Designing a minibinder for a Steroidobacter NYN domain protein

The target is an NYN domain-containing protein from Steroidobacter, and the sequence used may be a single domain of it. Its binding site combines hydrophobic side chains on strands with neighbouring helices and loops that offer tryptophans, charged groups and exposed backbone.

Target sequence: MRVPGPLRKNPDAWFEAYREWRSLDMHIALLIDCDNTNPAAIEGILGDLGEQGTVNIRRAYADWSKRKNWQPKLLPHAIQPIQQFVYRKGKDAVDMCMMIDAMDLLYTERIDCFALVTNDGDFTPLVHKLLSKGKVVIVFGEKTSDLLIQACSIYIHTGRYLNEA

Starting binder, 83 residues: MKDSSSEARYFAILLAFIVQFFFASADDGSDKDSGYVFKDNPLAKRRIIRNMREAIDYLKKNGGYESLTEAQEAVLEELEAER

In silico complex, binder last:
């Protein structure tokens, strides 16, 4: 059983509060924009999300003919690859597919928390919509747009999960 | 009596993640995670503090999670002091 790390001056009270909040049995959707994500971070992201709830949806968005470095992460972590057909060079096609899926999940699935792995500020309107529907939105990124950081509920820098040399 | 269960759920989930990401440390005593969360982004820190205060105030006012503890209040006070 994994427990929270030590808390400041009153660790027993923090442990009790943390245990109480974990009984919420939350459902989490993880949506990954692979163009802007180091695959080495994904195991740490899944671990942190799994401490709080069930990550029911795990989708990675890419042109899979080009993303060989991601392929070893898919099956071991039950990540569903979503093929992006890019008919024009640019980020807009990848962002649109991921946003459409998030909106579909919002209305068709029981999701309490959306975890978005992206740097792109074009996701800001999606974040606003998810928040307006009472969903927690966590953004994981590395060089993330200030607009996106300011919009989401929680921003986590992916360096948290990487062993830097 | 208000039907506020979805709002209470939102704030309870938000607090759970804030506690995990900002106040939990590795069992080996490493405390580097807080630095990475706020690295080069003081606006993200201010937003987290505001969101945590809003969540605590909501739950106390509306009785959604009457088991809020003094430890949760102490975390908010420490975050506000760090500004």
């Amino acid at each position: 059983m994994r427990v929270p790390g030590p808390l400041r001056k009153n660790p027993d009270a923090w442990f009790e509060a943390y245990r109480e909040w974990r009984s919420l049995d939350m459902h989490i959707a993880l949506l990954i924009d692979c163009d802007n994500t180091n695959p080495a971070a994904i195991e740490g992201i899944l671990g942190d999300l799994g401490e709080q709830g069930t990550v029911n949806i795990r989708r990675a968005y890419a042109d899979w003919s080009k993303r060989k470095n991601w392929q070893p992460k898919l099956l071991p972590h039950a990540i569903q690859p979503i093929q992006q057909f890019v008919y024009r060079k640019g980020k807009d096609a990848v962002d649109m597919c991921m946003m459409i899926d998030a909106m579909d999940l919002l209305y068709t699935e029981r999701i309490d928390c959306f975890a978005l792995v992206t740097n792109d500020g074009d996701f800001t309107p999606l974040v606003h919509k998810l928040l307006s529907k009472g969903k927690v939105v966590i953004v994981f990124g590395e060089k993330t747009s200030d607009l996106l950081i300011q919009a989401c509920s929680i921003y986590i820098h992916t360096g948290r999960y990487l062993n830097e040399a | 009596m208000k039907d506020s269960s979805s709002e209470a759920r939102y704030f309870a989930i938000l607090l759970a993640f804030i506690v995990q990401f900002f106040f939990a440390s590795a069992d080996d005593g490493s405390d580097k995670d807080s630095g990475y969360v706020f690295k080069d982004n003081p606006l993200a820190k201010r937003r987290i503090i505001r969101n945590m205060r809003e969540a605590i105030d909501y739950l106390k006012k509306n009785g959604g999670y009457e088991s809020l503890t003094e430890a949760q209040e102490a975390v908010l006070e420490e975050l506000e002091a760090e500004r």

The binder's first helix makes most of the starting contacts, helped by its loops and two further helices. All structures and binding outcomes here are computed predictions, with no experimental measurement behind them. Each variant carries mutations to the current lead, the best binder so far.

1. Problem: In the binder's first helix, I13 rests against target M26, D112 and V136, while F38, in a binder loop, has no lasting target contact. Is the I13V, F38Y variant predicted to be a stronger binder than the starting design, or a weaker one? Solution: A stronger one, and it becomes the current lead. V13 keeps target M26 and V136 but leaves D112, and Y38 stays clear of the target. Binder L14 gains target V136, and binder F17 gains target I28. The smaller valine may let the helix settle more snugly, though neither mutation is tested alone.

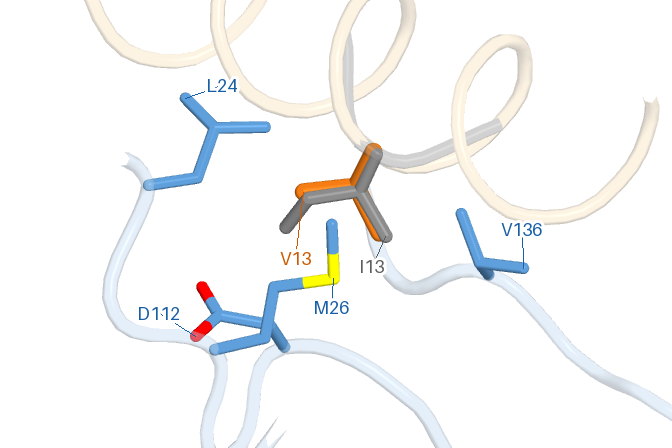
I13V beside target L24, M26, D112 and V136, with the old side chain gray, the new one orange and target residues blue. In every panel, a dashed line is a polar contact in that particular model; the text follows the consensus of the predictions, so the two can differ.

2. Problem: Binder V13 touches target M26 and V136, and S67, in the binder's third helix, grazes target E16 and E20. Would the V13I, S67P variant be expected to lose grip? Solution: Yes, its predicted grip loosens greatly, and the lead stands. No reliable bound arrangement emerges. Since the starting design accommodates I13, suspicion falls on the proline, which restricts the backbone and removes an amide hydrogen.

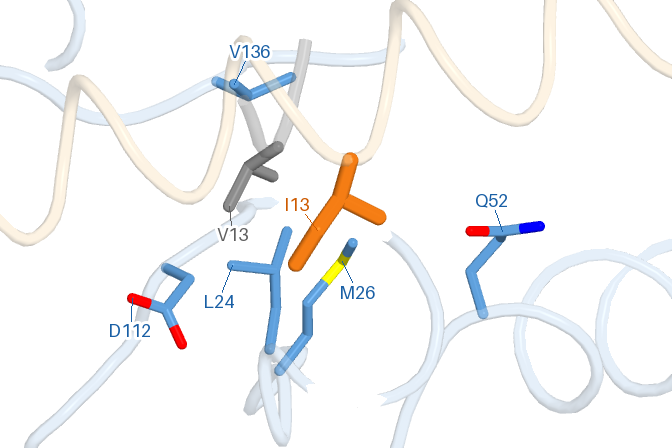
V13I overlaid on the earlier design's pose, near target M26, D112 and V136.

3. Problem: On the binder's first helix, Y10 lies over target G134, K135 and V136, and binder L14 meets target V136 and I154. What is the predicted binding outcome of Y10Q with L14Y? Solution: Severely impaired binding, so neither mutation is kept. The complex cannot be modelled with confidence. Removing one ring while crowding another into a leucine's space may spoil the fit.

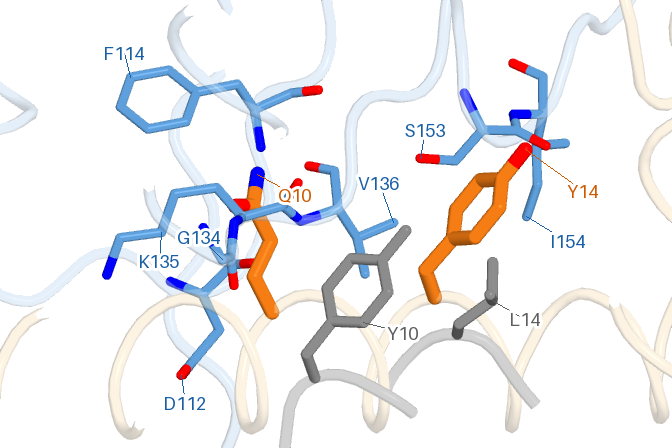
Y10Q and L14Y overlaid on the earlier design's pose, near target G134, K135, V136 and I154.

4. Problem: Binder Y10 covers target G134 to V136, and S25, further along the same binder helix, brushes target R2 and R160. Do Y10W and S25W make a stronger or a weaker predicted binder than the current lead? Solution: A far weaker one, which is set aside. There is no trustworthy pose to explain why, although either tryptophan could be too bulky for its position.

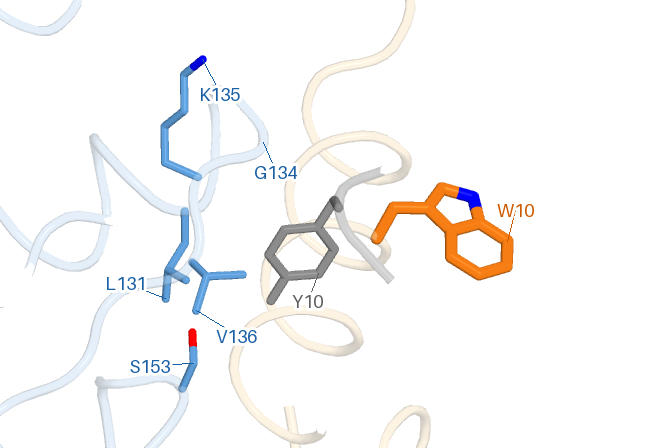
Y10W overlaid on the earlier design's pose, near target G134, K135 and V136.

5. Problem: In the binder's first helix, F17 sits among target M26, I28, Q52, C113, I138 and I154, and binder Q20 touches target E51 and Q52. Binder loop residue D31 has no regular partner. Would the F17I, Q20Y, D31G variant be expected to lose grip? Solution: No, its predicted grip tightens, and it becomes the current lead. I17 nestles against target M26, C113, V136 and I138. Y20 keeps target E51 and Q52, adds M1 and D48, and hydrogen-bonds to D48, while G31 remains unengaged. Binder F21 and V37 pick up target I154 as binder L14 loses it. A compact hydrophobe in the pocket and a hydroxyl reaching an aspartate both plausibly help, but their contributions cannot be separated.

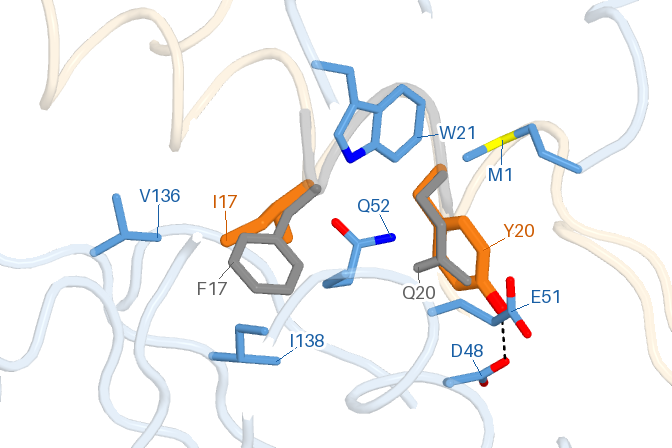
F17I and Q20Y among target D48, E51, Q52, V136 and I138.

6. Problem: Binder I17 occupies the pocket of target M26, C113, V136 and I138, and binder loop residue Y65 leans on target L24. How would you characterise predicted binding after I17Y and Y65N? Solution: Greatly impaired, and the lead is retained. No dependable complex is found. The pocket has accepted phenylalanine and isoleucine, so burying tyrosine's hydroxyl may be costly, though losing the ring at binder position 65 could also matter.

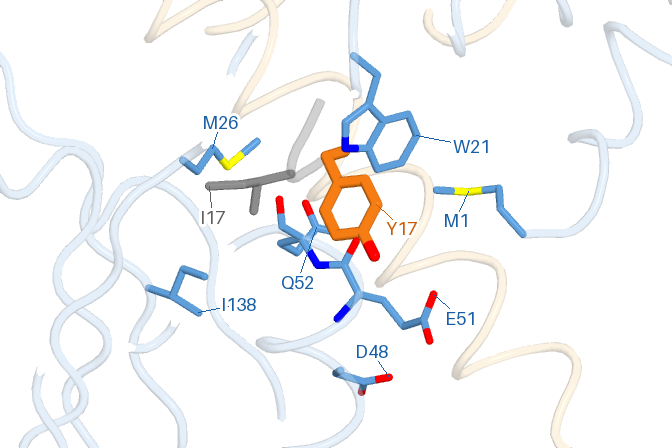
I17Y overlaid on the earlier design's pose, near target M26, Q52 and I138.

7. Problem: R47, in the binder's second helix, hydrogen-bonds to the backbone of target Q150, and A71, in its third helix, touches target L7. Is the R47V, A71K variant predicted to bind more strongly or more weakly? Solution: Neither; its modelled binding is about equivalent, and the lead stays. V47 rests on target Q150 without the hydrogen bond, and K71 meets target A13. Binder V19 gains target W21 and binder A44 gains target Y155, while the backbones of binder S67 and L68 lose their hydrogen bonds to target E20. These changes may roughly cancel.

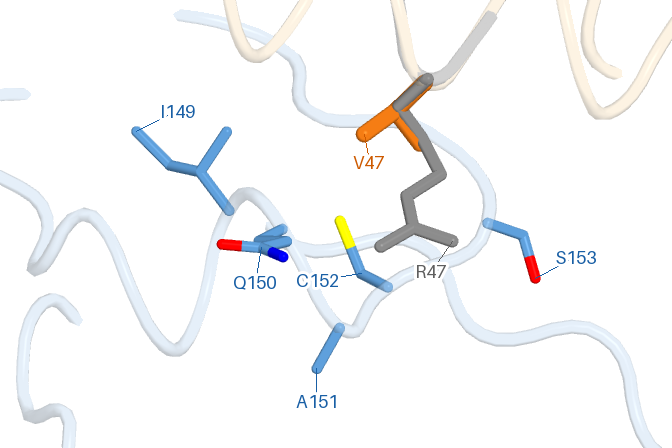
R47V beside target I149, Q150, A151 and C152.

8. Problem: Binder loop residue N41 skims target D146 and I149, and L68, in the binder's third helix, hydrogen-bonds through its backbone to target E20. Would N41Y with L68I be expected to loosen the grip? Solution: Yes, the predicted grip loosens, and both mutations are dropped. Y41 reaches target I149 and Y155, and I68 presses on target E20 while keeping the bond. However, binder Y36 loses its backbone hydrogen bond with target H157, and binder F21 leaves target R160. Those losses may outweigh the new contacts.

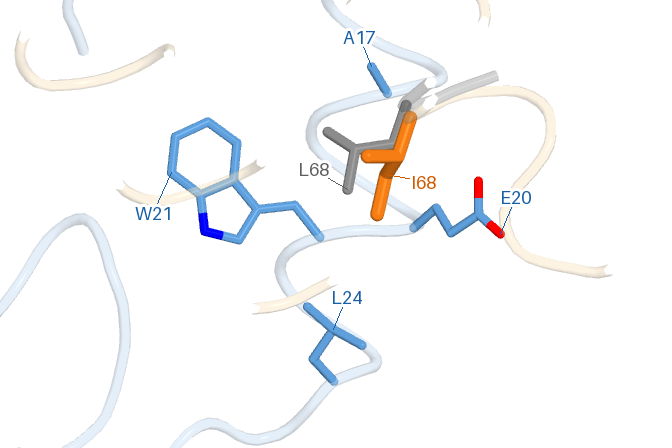
L68I beside target A17, E20, W21 and L24.

9. Problem: In the binder's first helix, F21 contacts target D48, F140, I154, I156 and R160, and binder A24 just reaches that R160. Binder S67 meets target E16, A17 and E20, hydrogen-bonding to the last. What is the predicted outcome of F21Y, A24R and S67K together? Solution: Essentially unchanged binding, so the lead remains. Y21 hydrogen-bonds to target Q52 but gives up F140, I154 and R160. R24 forms a salt bridge with target D48 yet lies near the positive R160, and K67 scarcely meets the target. New polar bonds seem to be offset by lost packing and charge repulsion.

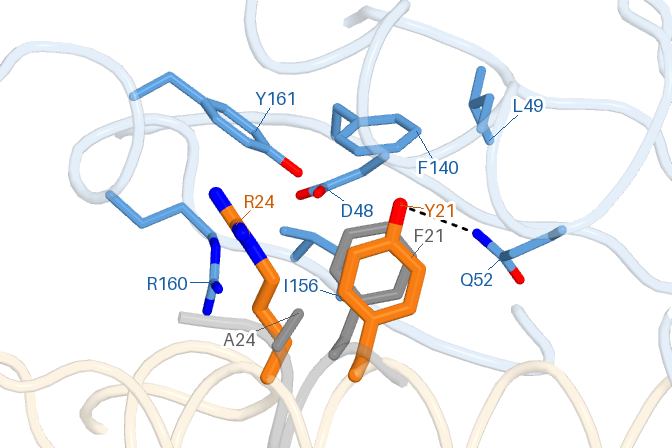
F21Y and A24R among target D48, Q52, F140, I156 and R160.

10. Problem: F23, in the binder's first helix, lies against target P4 and P6, and binder R47 bonds to the backbone of target Q150. Which better describes the F23W, R47N variant: a stronger predicted binder than the current lead, or a weaker one? Solution: A stronger one, and it takes over as lead. W23 spans target P6 and W14, while N47 hydrogen-bonds to the backbone of target I149, Q150 and C152. The broad indole probably suits the proline and tryptophan surfaces, and the short amide suits exposed backbone. Either or both could account for the gain.

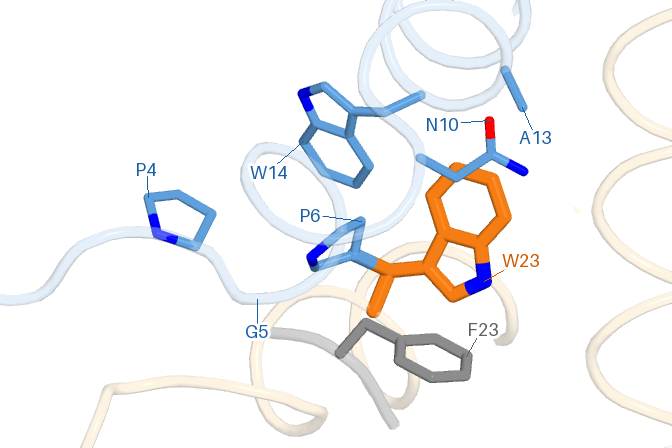
F23W beside target P4, P6 and W14.

11. Problem: Binder loop residue D27 touches target G5. Binder S67 sits on target E16, A17 and E20, binder L68 sits on target A17, and both hydrogen-bond through their backbones to target E20. Would the D27E, S67A, L68N variant be expected to lose grip? Solution: Yes, its predicted grip loosens sharply, and it is discarded. Its placement on the target is too uncertain to read contacts from. Losing serine's hydroxyl and leucine's hydrophobic bulk might unsettle the start of the third helix, but D27E cannot be excluded.

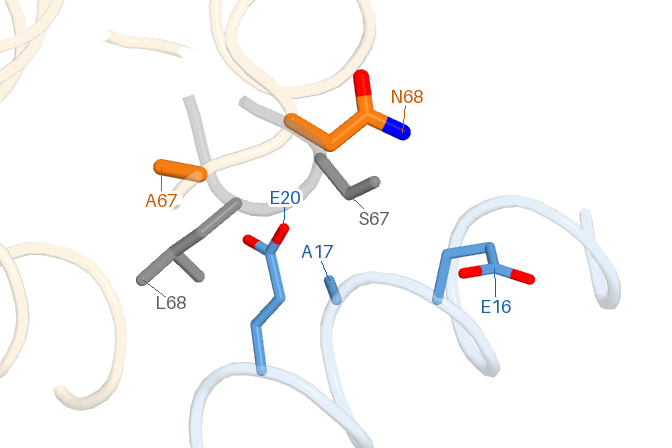
L68N and S67A overlaid on the earlier design's pose, near target E16, A17 and E20.

12. Problem: In the binder's first helix, A12 touches target L24, and binder L14 touches target V136. How would you characterise predicted binding after A12L and L14Y? Solution: Impaired, leaving the lead in place. L12 still meets target L24, while Y14 moves to target S153 and I154. Despite some new contacts nearby, binder I17 loses target V136, binder V37 loses target I154, and binder N47 loses its bond to target I149. The added bulk may nudge these neighbours out of position.

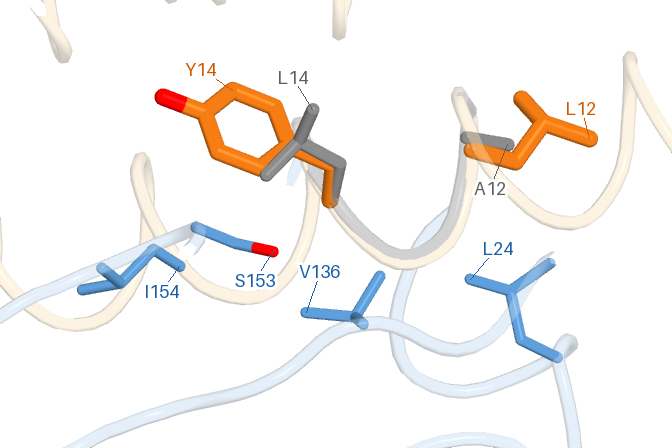
L14Y and A12L beside target L24, V136, S153 and I154.

13. Problem: Binder Y10 covers target G134, K135 and V136, and binder W23 bridges target P6 and W14. Is the Y10Q, W23I variant a stronger or a weaker predicted binder? Solution: A weaker one, and it is not carried forward. Q10 retains only target G134, and I23 touches target W14 and Y18 but not P6. Binder S67 also loses its hydrogen bond to target E20. Giving up two aromatic faces probably leaves less of the target covered.

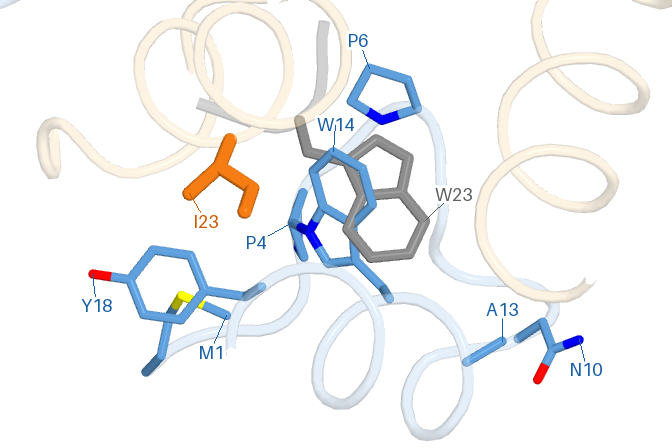
W23I beside target P6, W14 and Y18.

14. Problem: A16, in the binder's first helix, sits against target W21, and binder W23 contacts target P6 and W14. Would A16G with W23I be expected to weaken the grip? Solution: Yes, the predicted grip loosens, and the lead holds. G16 hardly reaches target W21, and I23 meets target W14 and F15, again missing P6. Two weaker predictions sharing W23I cast suspicion on it, although glycine also removes a methyl contact and tends to destabilise helices.

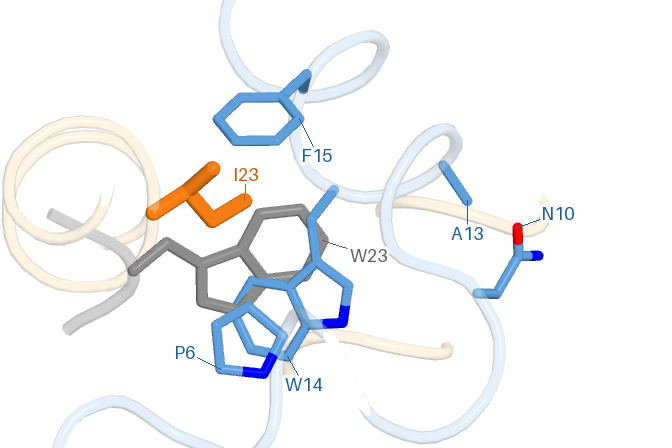
W23I beside target P6, W14 and F15.

15. Problem: Binder Y10 lies across target G134 to V136, binder L14 touches target V136, and binder loop residue S30 has no persistent contact. What is the predicted binding outcome of Y10Q, L14Y and S30G? Solution: Severely impaired binding, and the lead is unchanged. The binder shifts on the target, with Q10 touching only target G134, Y14 meeting target V136 and S153, and G30 still unengaged. Binder Y20 loses target W21, and binder L43 loses target Q150. The echo of variant 3 suggests that the paired changes at positions 10 and 14 unseat the helix.

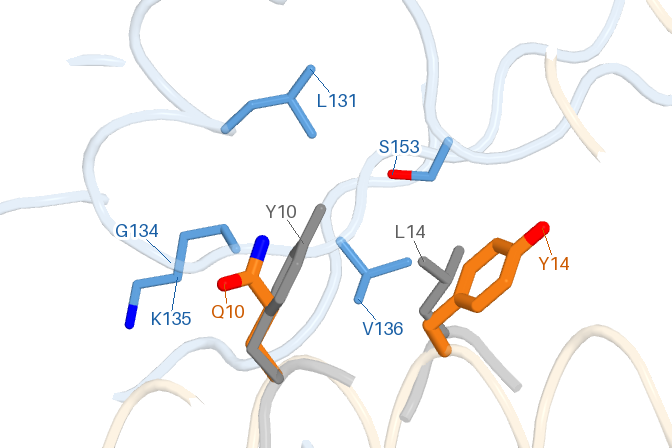
Y10Q and L14Y beside target G134, K135, V136 and S153.

The best design overall is variant 10, which carries I13V, F17I, Q20Y, F23W, D31G, F38Y and R47N. It is predicted to bind far better than the starting design, and its interface is modelled with confidence.

Final sequence: MKDSSSEARYFAVLLAIIVYFFWASADDGSGKDSGYVYKDNPLAKRNIIRNMREAIDYLKKNGGYESLTEAQEAVLEELEAER

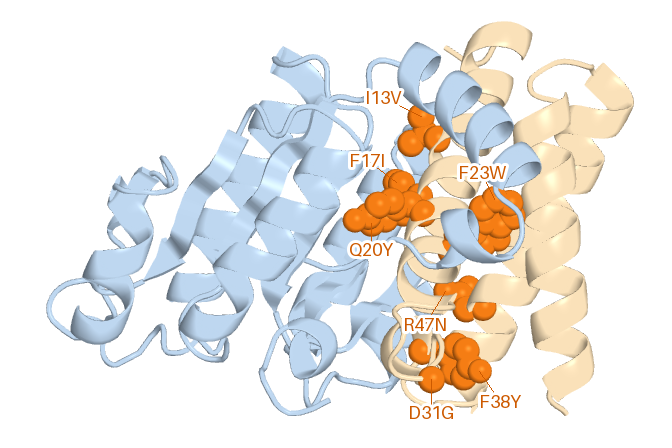
The whole final complex, with the target pale blue, the binder pale orange and side chains that differ from the start as orange spheres.

The predictions favor a binder whose first helix carries the interface, with compact hydrophobic side chains in its middle: V13, L14 and I17 for the patch around target M26, V136 and I138, and A16 for target W21. Aromatic residues flank them. Binder Y10 covers target G134 to V136, binder Y20 hydrogen-bonds to target D48, binder F21 meets target F140, I154 and I156, and binder W23 bridges target P6 and W14. Beyond that helix, the favored design has hydrogen bonds from N47 to the target backbone around Q150, from the backbone of binder Y36 to target H157, and from the backbones of binder S67 and L68 to target E20.

The predictions disfavor variants that replace binder Y10 with glutamine or tryptophan, put tyrosine at 14 or 17, shrink W23 to isoleucine, or introduce proline at 67 or asparagine at 68. Every variant combines mutations, so each of these preferences is an inference.